Mutating a nanobody against Coprothermobacter TsaE

The target is the tRNA threonylcarbamoyladenosine biosynthesis protein TsaE: MIKACTPEETVEAGSTFATNLKKGDLVLLFGVLGAGKTTFIRGVARHLAPGAKVSSPSFNLLKIYNMPDGGHLYHLDFYRVSSIKELWDIRLEEFLEDGLVVVEWPGRFPDLLSLSHWKVIFKVLEDDCRCITFTKYS

The starting nanobody, numbered sequentially along the chain: QVQLQESGGGLVQAGGSLRLSCAASGNLSSFIALGWYRQAPGKEREFVAGIWGGETDYADSVKGRFTISRDNAKNTVYLQMNSLKPEDTAVYYCAAKERRTFTNYWGQGTQVTVSS

Modelled complex:
């Protein structure tokens, strides 16, 4: 559990967390809009994919960042998924074979919880700080 | 592992109707999305119609003429095609997306030919 009270502290939390990740890991991020999920992913990318320009993929569902070892960091955002056409390019099993997957708004597809994953929960506290909790499910 | 089998294609005159069927080897409940795509000669495969979360979606070119439906008891997806036009001529593919891994499954395709 980490308390982060600035965007930079959220980025640092993401970078520290990323030291626990390896190829094939799935990370599911839960929290309200504006809770710091994309900022945390910027920290993950700072560690795993230096030089990546991380932003929410939202309308496009997916952004892919190159890692130095030749693998990829797949950044999915299910917030605005509205059509079957958008879903068809998402092939999660293939992404996990190629690298790591981080997902914003996984609650749209609750069957994802049946896979091995890291569950990361963001709670906005009364002082505008964030409480970030991490649980590994096998 | 999952198999999709289309049927119901054929030759029809413009203005006519056809119903395509897609039988799945497993329960339709294992899929987050079900749909139909088509590929005309010399063109890329394009979306026609789909079902996701109880909602239906259609390509603009077929709205009001085509209807997608499903029968869970028969593990079958249908495409009712009315007011057919020569430009609807294509191979029609059944498609399904597995709900846990997002794996895509495709049928082998069925030819629909609309004569003028």
């Amino acid at each position: 559990m980490i308390k982060a009270c600035t965007p930079e502290e959220t980025v640092e939390a993401g970078s520290t967390f990323a030291t626990n990740l390896k190829k094939g890991d799935l990370v599911l991020l839960f929290g309200v809009l504006g809770a710091g999920k994309t900022t945390f992913i910027r920290g993950v990318a700072r560690h795993l994919a230096p030089g990546a320009k991380v932003s929410s993929p939202s309308f496009n569902l997916l952004k892919i960042y190159n890692m130095p070892d030749g693998g990829h960091l797949y950044h999915l955002d299910f917030y605005r998924v509205s059509s079957i056409k958008e879903l068809w390019d998402i092939r999660l099993e293939e992404f996990l074979e190629d690298g790591l997957v981080v997902v914003e708004w996984p609650g749209r597809f609750p069957d994802l919880l049946s896979l091995s994953h890291w569950k990361v929960i963001f709670k906005v506290l009364e002082d505008d700080c964030r409480c970030i909790t991490f649980t590994k499910y096998s | 592992q999952v198999q999709l089998q289309e049927s119901g294609g054929g030759l029809v005159q413009a203005g006519g109707s056809l119903r395509l069927s897609c039988a799945a080897s497993g329960n339709l409940s294992s899929f987050i999305a079900l749909g139909w795509y088509r590929q005309a000669p010399g063109k890329e495969r394009e979306f026609v119609a789909g079902i996701w979360g109880g909602e239906t979606d259609y390509a603009d070119s077929v709205k009001g003429r085509f209807t997608i439906s499903r029968d869970n008891a028969k593990n079958t997806v249908y495409l009712q095609m009315n007011s057919l036009k020569p430009e609807d001529t294509a191979v029609y593919y059944c498609a399904a997306k597995e709900r846990r891994t997002f794996t895509n499954y495709w049928g082998q395709g069925t030819q629909v030919t609309v004569s003028s």

Every structure and outcome here comes from computation, and no affinity has been measured.

1. L34->F changes a CDR1 residue that only grazes the target's I84. Predicted affinity stays about the same, and the starting design remains the incumbent, the best so far. Phenylalanine is just as marginal to I84, so the extra bulk probably has little target surface to work with.

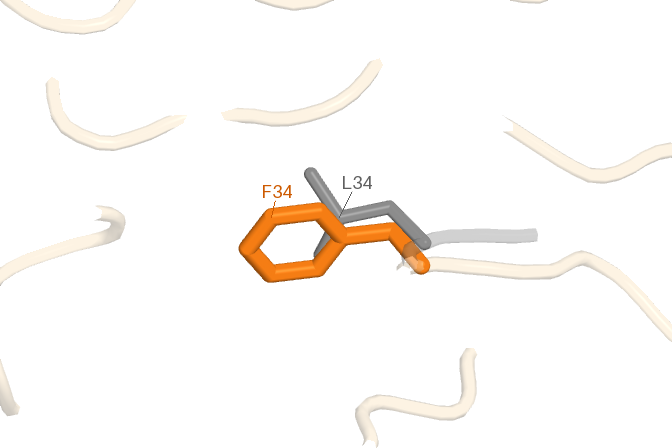
L34->F, with no target residue near enough to draw; close-ups show the old side chain in gray, the new one in orange and target residues in blue. Throughout, dashed lines are the polar contacts of just the one model drawn; some don't hold up in repeat predictions, and the text doesn't count them.

2. T101->L is in CDR3, where the threonine makes a backbone-to-backbone hydrogen bond with the target's L92. The mutation is expected to enhance affinity and joins the incumbent. Leucine keeps that bond, extends the backbone pairing to target E93, and lies against E93 and L115. The gain likely comes from covering nonpolar surface while anchoring the loop more fully.

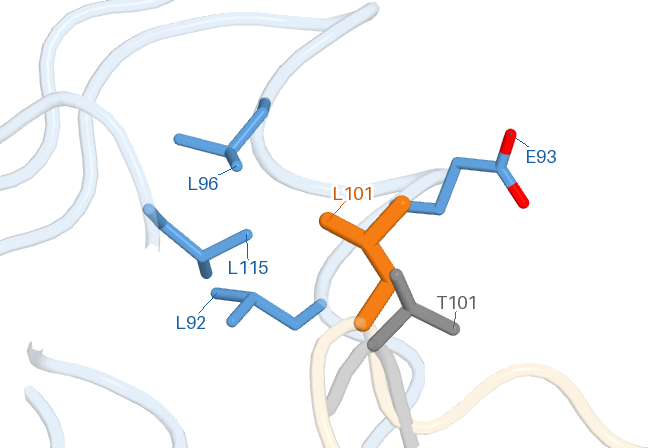
T101->L with target residues L92, E93, L96 and L115.

3. R99->N replaces a CDR3 arginine that rests against the target's D111 and forms a salt bridge with it. The computed result is essentially a tie, so arginine stays. Asparagine still touches D111 and hydrogen bonds to it, which suggests that a neutral polar partner can stand in for the charge.

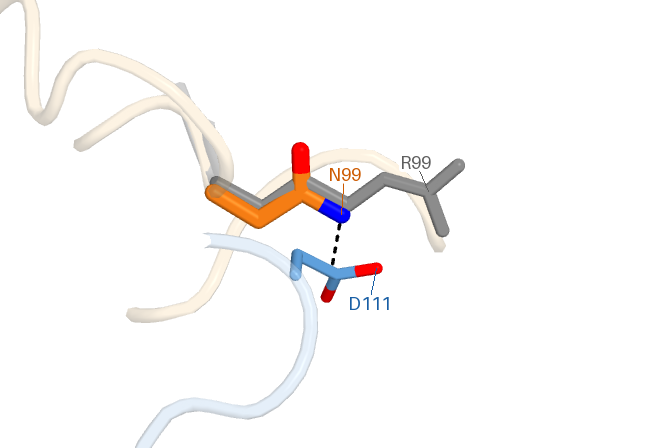
R99->N beside target D111.

4. I32->L swaps isomers at a CDR1 position in contact with the target's F109. No real change in affinity is predicted, and I32 is kept. Leucine reaches target L87 as well as F109, but these similarly sized aliphatic side chains seem to serve the hydrophobic patch equally well.

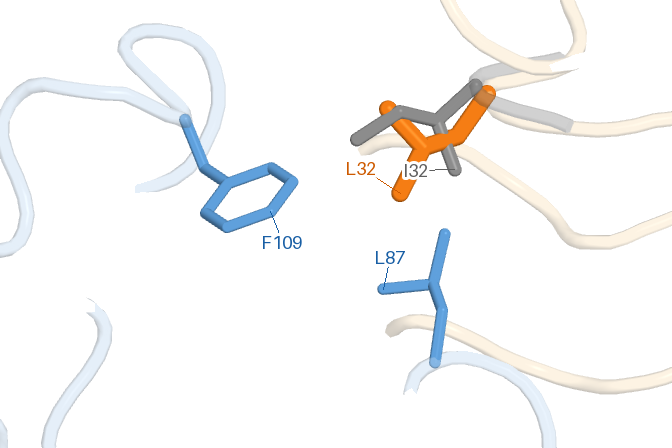
I32->L with target L87 and F109.

5. W52->L removes a CDR2 tryptophan that spreads across the target's V81, S82, S83, L87 and F109. This step is computed to be favorable and gives a new incumbent. Leucine itself touches only S82 and S83, but other binder residues pick up contacts: F47 with target K85, D57 with S83, and F102 with L112. Perhaps the smaller side chain lets the rest of the nanobody settle more comfortably.

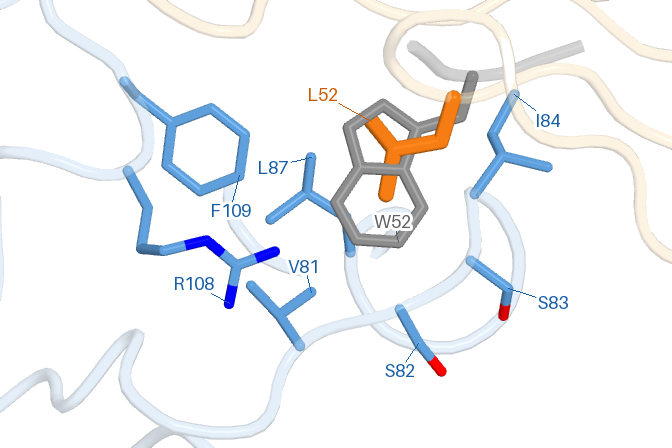
W52->L with target V81 through I84, L87, R108 and F109.

6. I32->F returns to the CDR1 isoleucine beside the target's F109. Affinity is expected to drop, and the mutation is discarded. Phenylalanine contacts L87 and F109, as leucine does in step 4, so the contacts alone do not explain the difference. The rigid ring may be too bulky here.

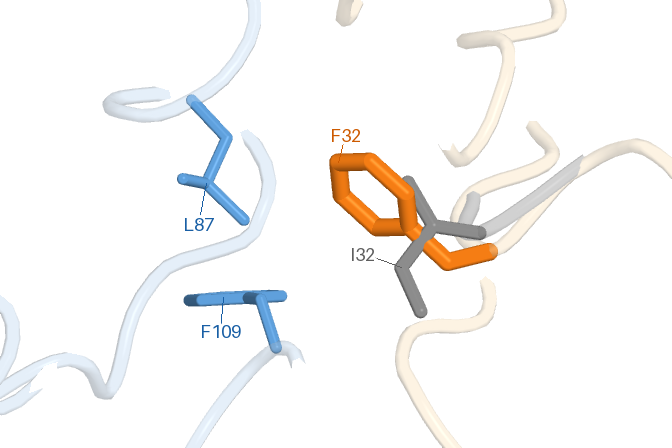
I32->F with target L87 and F109.

7. R99->N comes up again, now with L52 present and the arginine still salt-bridged to the target's D111. The prediction is again neutral, leaving the incumbent in place. Asparagine supplies the same hydrogen bond as before, further suggesting that the salt bridge is replaceable.

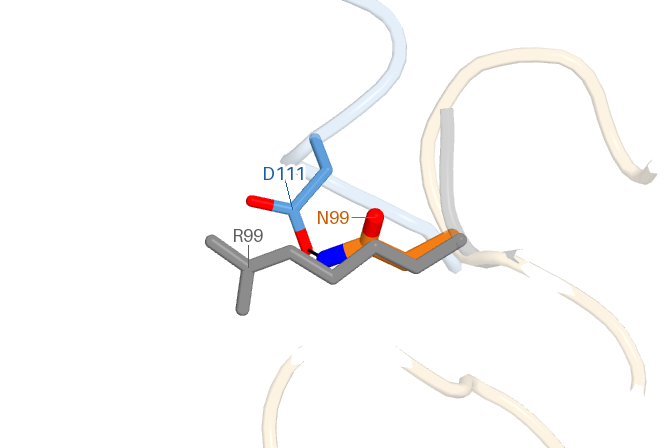
R99->N in the L52 background, beside target D111.

8. N104->M alters a CDR3 asparagine that hydrogen bonds to the backbone of the target's W88 and sits against W88 and R91. The mutation is computed to be strongly unfavorable, so N104 stays. Methionine still touches W88 but loses the bond and the R91 contact, while binder F102 parts from target F78. A nonpolar side chain probably leaves that backbone group without a partner.

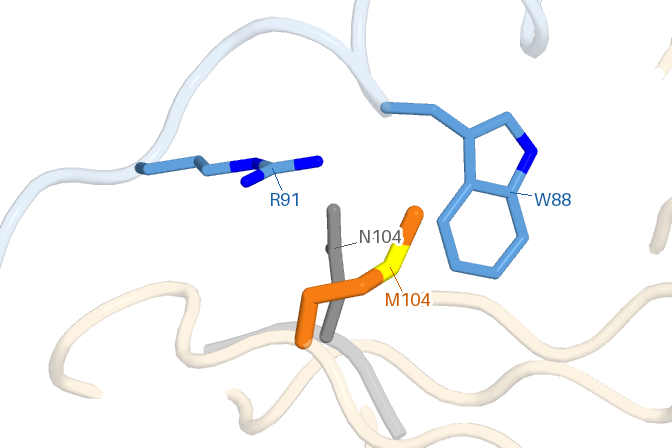
N104->M with target W88 and R91.

9. G50->P affects a CDR2 glycine that makes only glancing contact with the target's I84. It is expected to reduce affinity and is not kept. Proline does press against I84, but binder L52 and D57 lose their contacts with the target's S82 and S83. The ring may crowd I84 or distort the binder's backbone.

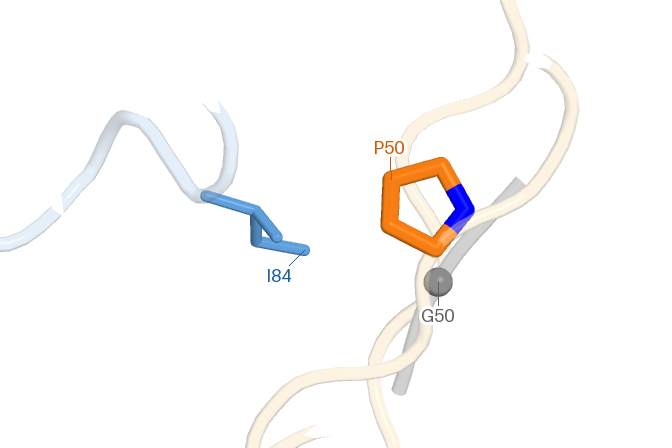
G50->P next to target I84.

10. N104->W again replaces the asparagine bonded to the target's W88 backbone and touching R91. The computed effect is unfavorable, and the incumbent stands. Tryptophan keeps a hydrogen bond to that backbone and contacts I84, W88 and R91, yet binder A95 and K97 both lose their hold on W88. Supplying the bond is apparently not enough if the side chain displaces its neighbors.

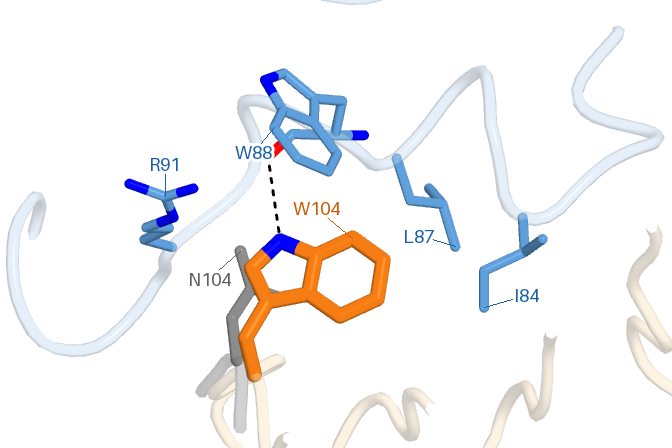
N104->W with target I84, L87, W88 and R91.

11. K97->L changes a CDR3 lysine that hydrogen bonds to the backbone of the target's L87, W88 and I90 while lying along L87 and W88. A large reduction in affinity is expected, and lysine is retained. Leucine preserves the nonpolar contacts but cannot make those bonds, and binder L101 and T103 also lose their bonds to target E93. The lysine's amine likely caps exposed carbonyls at the end of a target helix, helping to position the rest of CDR3.

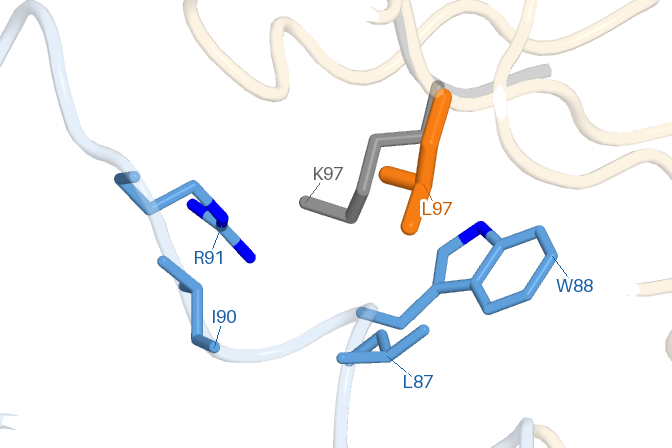
K97->L with target L87, W88, I90 and R91.

12. N104->S shortens the asparagine that meets the target's W88 and R91. This mutation is computed to be unfavorable and is dropped. Serine scarcely reaches either residue and makes no bond to W88, and binder K97 loses its bond to target L87. Taken with methionine and tryptophan, this suggests that the position needs a hydrogen bond donor of about asparagine's size.

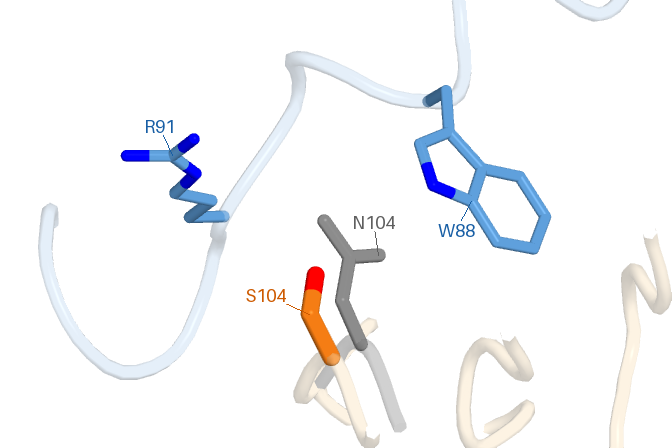
N104->S with target W88 and R91.

13. G50->K puts a long, charged side chain on the CDR2 glycine that skims the target's I84. It is expected to reduce affinity sharply, so glycine stays. Lysine contacts I84, while binder L52 slips off target S82 and D57 off S83. As with proline, there is probably too little room, and a charge beside hydrophobic I84 may add to the cost.

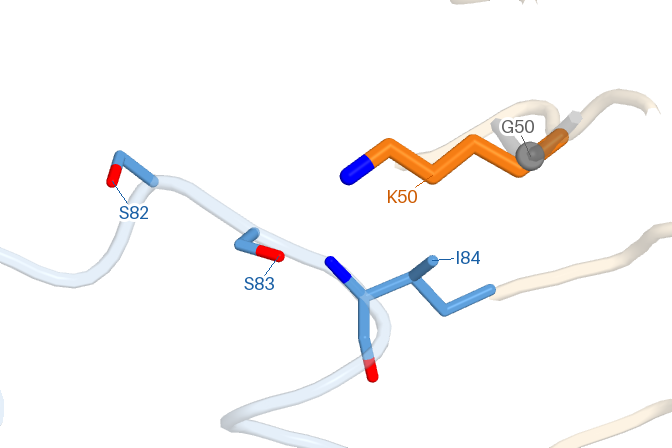
G50->K with target S82, S83 and I84.

14. A33->I enlarges a CDR1 alanine that touches the target's I84. The step is computed to be favorable, and I33 enters the incumbent. Isoleucine reaches I84, L87 and W88, plausibly filling a hydrophobic gap along that target helix. Binder L52 shifts onto I84, and it and D57 give up their contacts with target S82 and S83, so those contacts look dispensable.

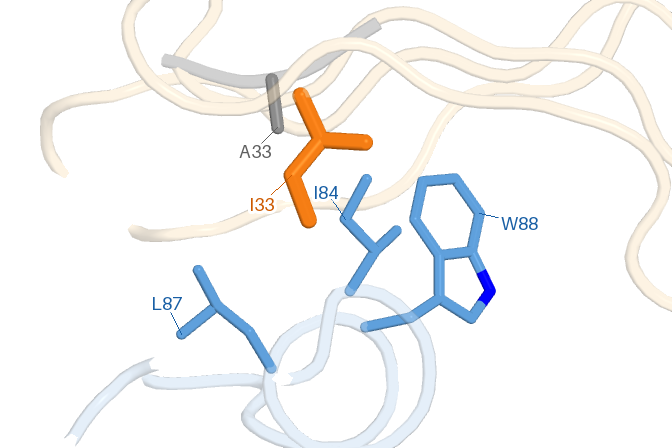
A33->I with target I84, L87 and W88.

15. F102->I replaces a CDR3 phenylalanine nestled among the target's F78, L87, I90, L92, F109 and L112. Lower affinity is expected, and F102 is retained. The loop rearranges: isoleucine pairs its backbone with target L92 and E93 and touches L115, while binder L101 moves over to F78 and L92. The smaller aliphatic side chains probably cannot fill the pocket as well as the aromatic ring.

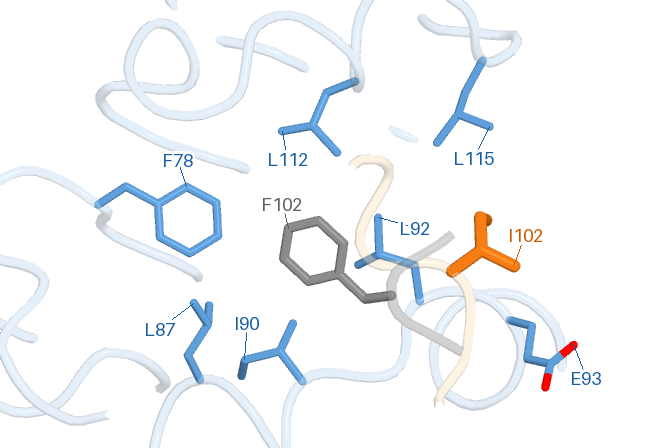
F102->I with target F78, L87, I90, L92, E93, L112 and L115.

The best design overall carries A33->I + W52->L + T101->L. It has a confidently modelled interface and is expected to enhance affinity greatly over the start. Its sequence is: QVQLQESGGGLVQAGGSLRLSCAASGNLSSFIILGWYRQAPGKEREFVAGILGGETDYADSVKGRFTISRDNAKNTVYLQMNSLKPEDTAVYYCAAKERRLFTNYWGQGTQVTVSS

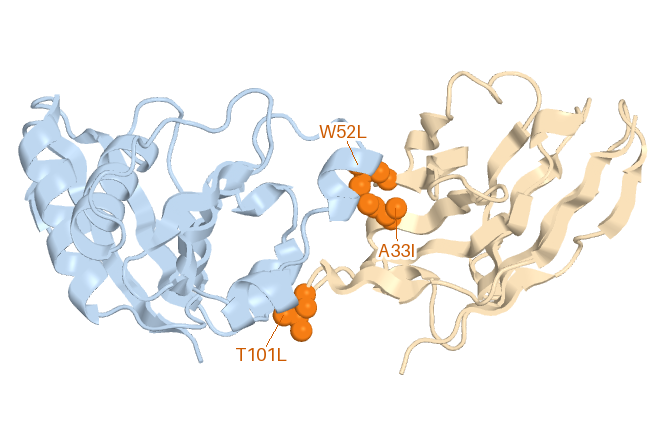
The final complex, with the target in pale blue, the binder in pale orange and the side chains that differ from the start as orange spheres.

For this target, the predictions favor well-fitted hydrophobic side chains around I84, L87 and W88. On the binder, that means isoleucine at 33 and leucine rather than tryptophan at 52, with isoleucine or leucine at 32 facing target F109. Binder Y37, A95 and W106 also surround W88, and F47 meets I84 and K85, though none of these is varied. In CDR3, phenylalanine at 102 suits the pocket lined by target F78, L87, I90, L92, F109 and L112, and leucine at 101 covers L115 while pairing its backbone with L92 and E93.

The polar anchors the predictions favor are binder K97 and N104, both bonded to the target's backbone around W88. Binder position 99 is more forgiving, accepting arginine or asparagine opposite target D111, and position 34 accepts leucine or phenylalanine. The changes to avoid are those that strip or crowd these anchors, put phenylalanine at 32, shrink F102 to isoleucine, or replace G50 with proline or lysine. Touching more of the target is not enough in itself to improve predicted affinity.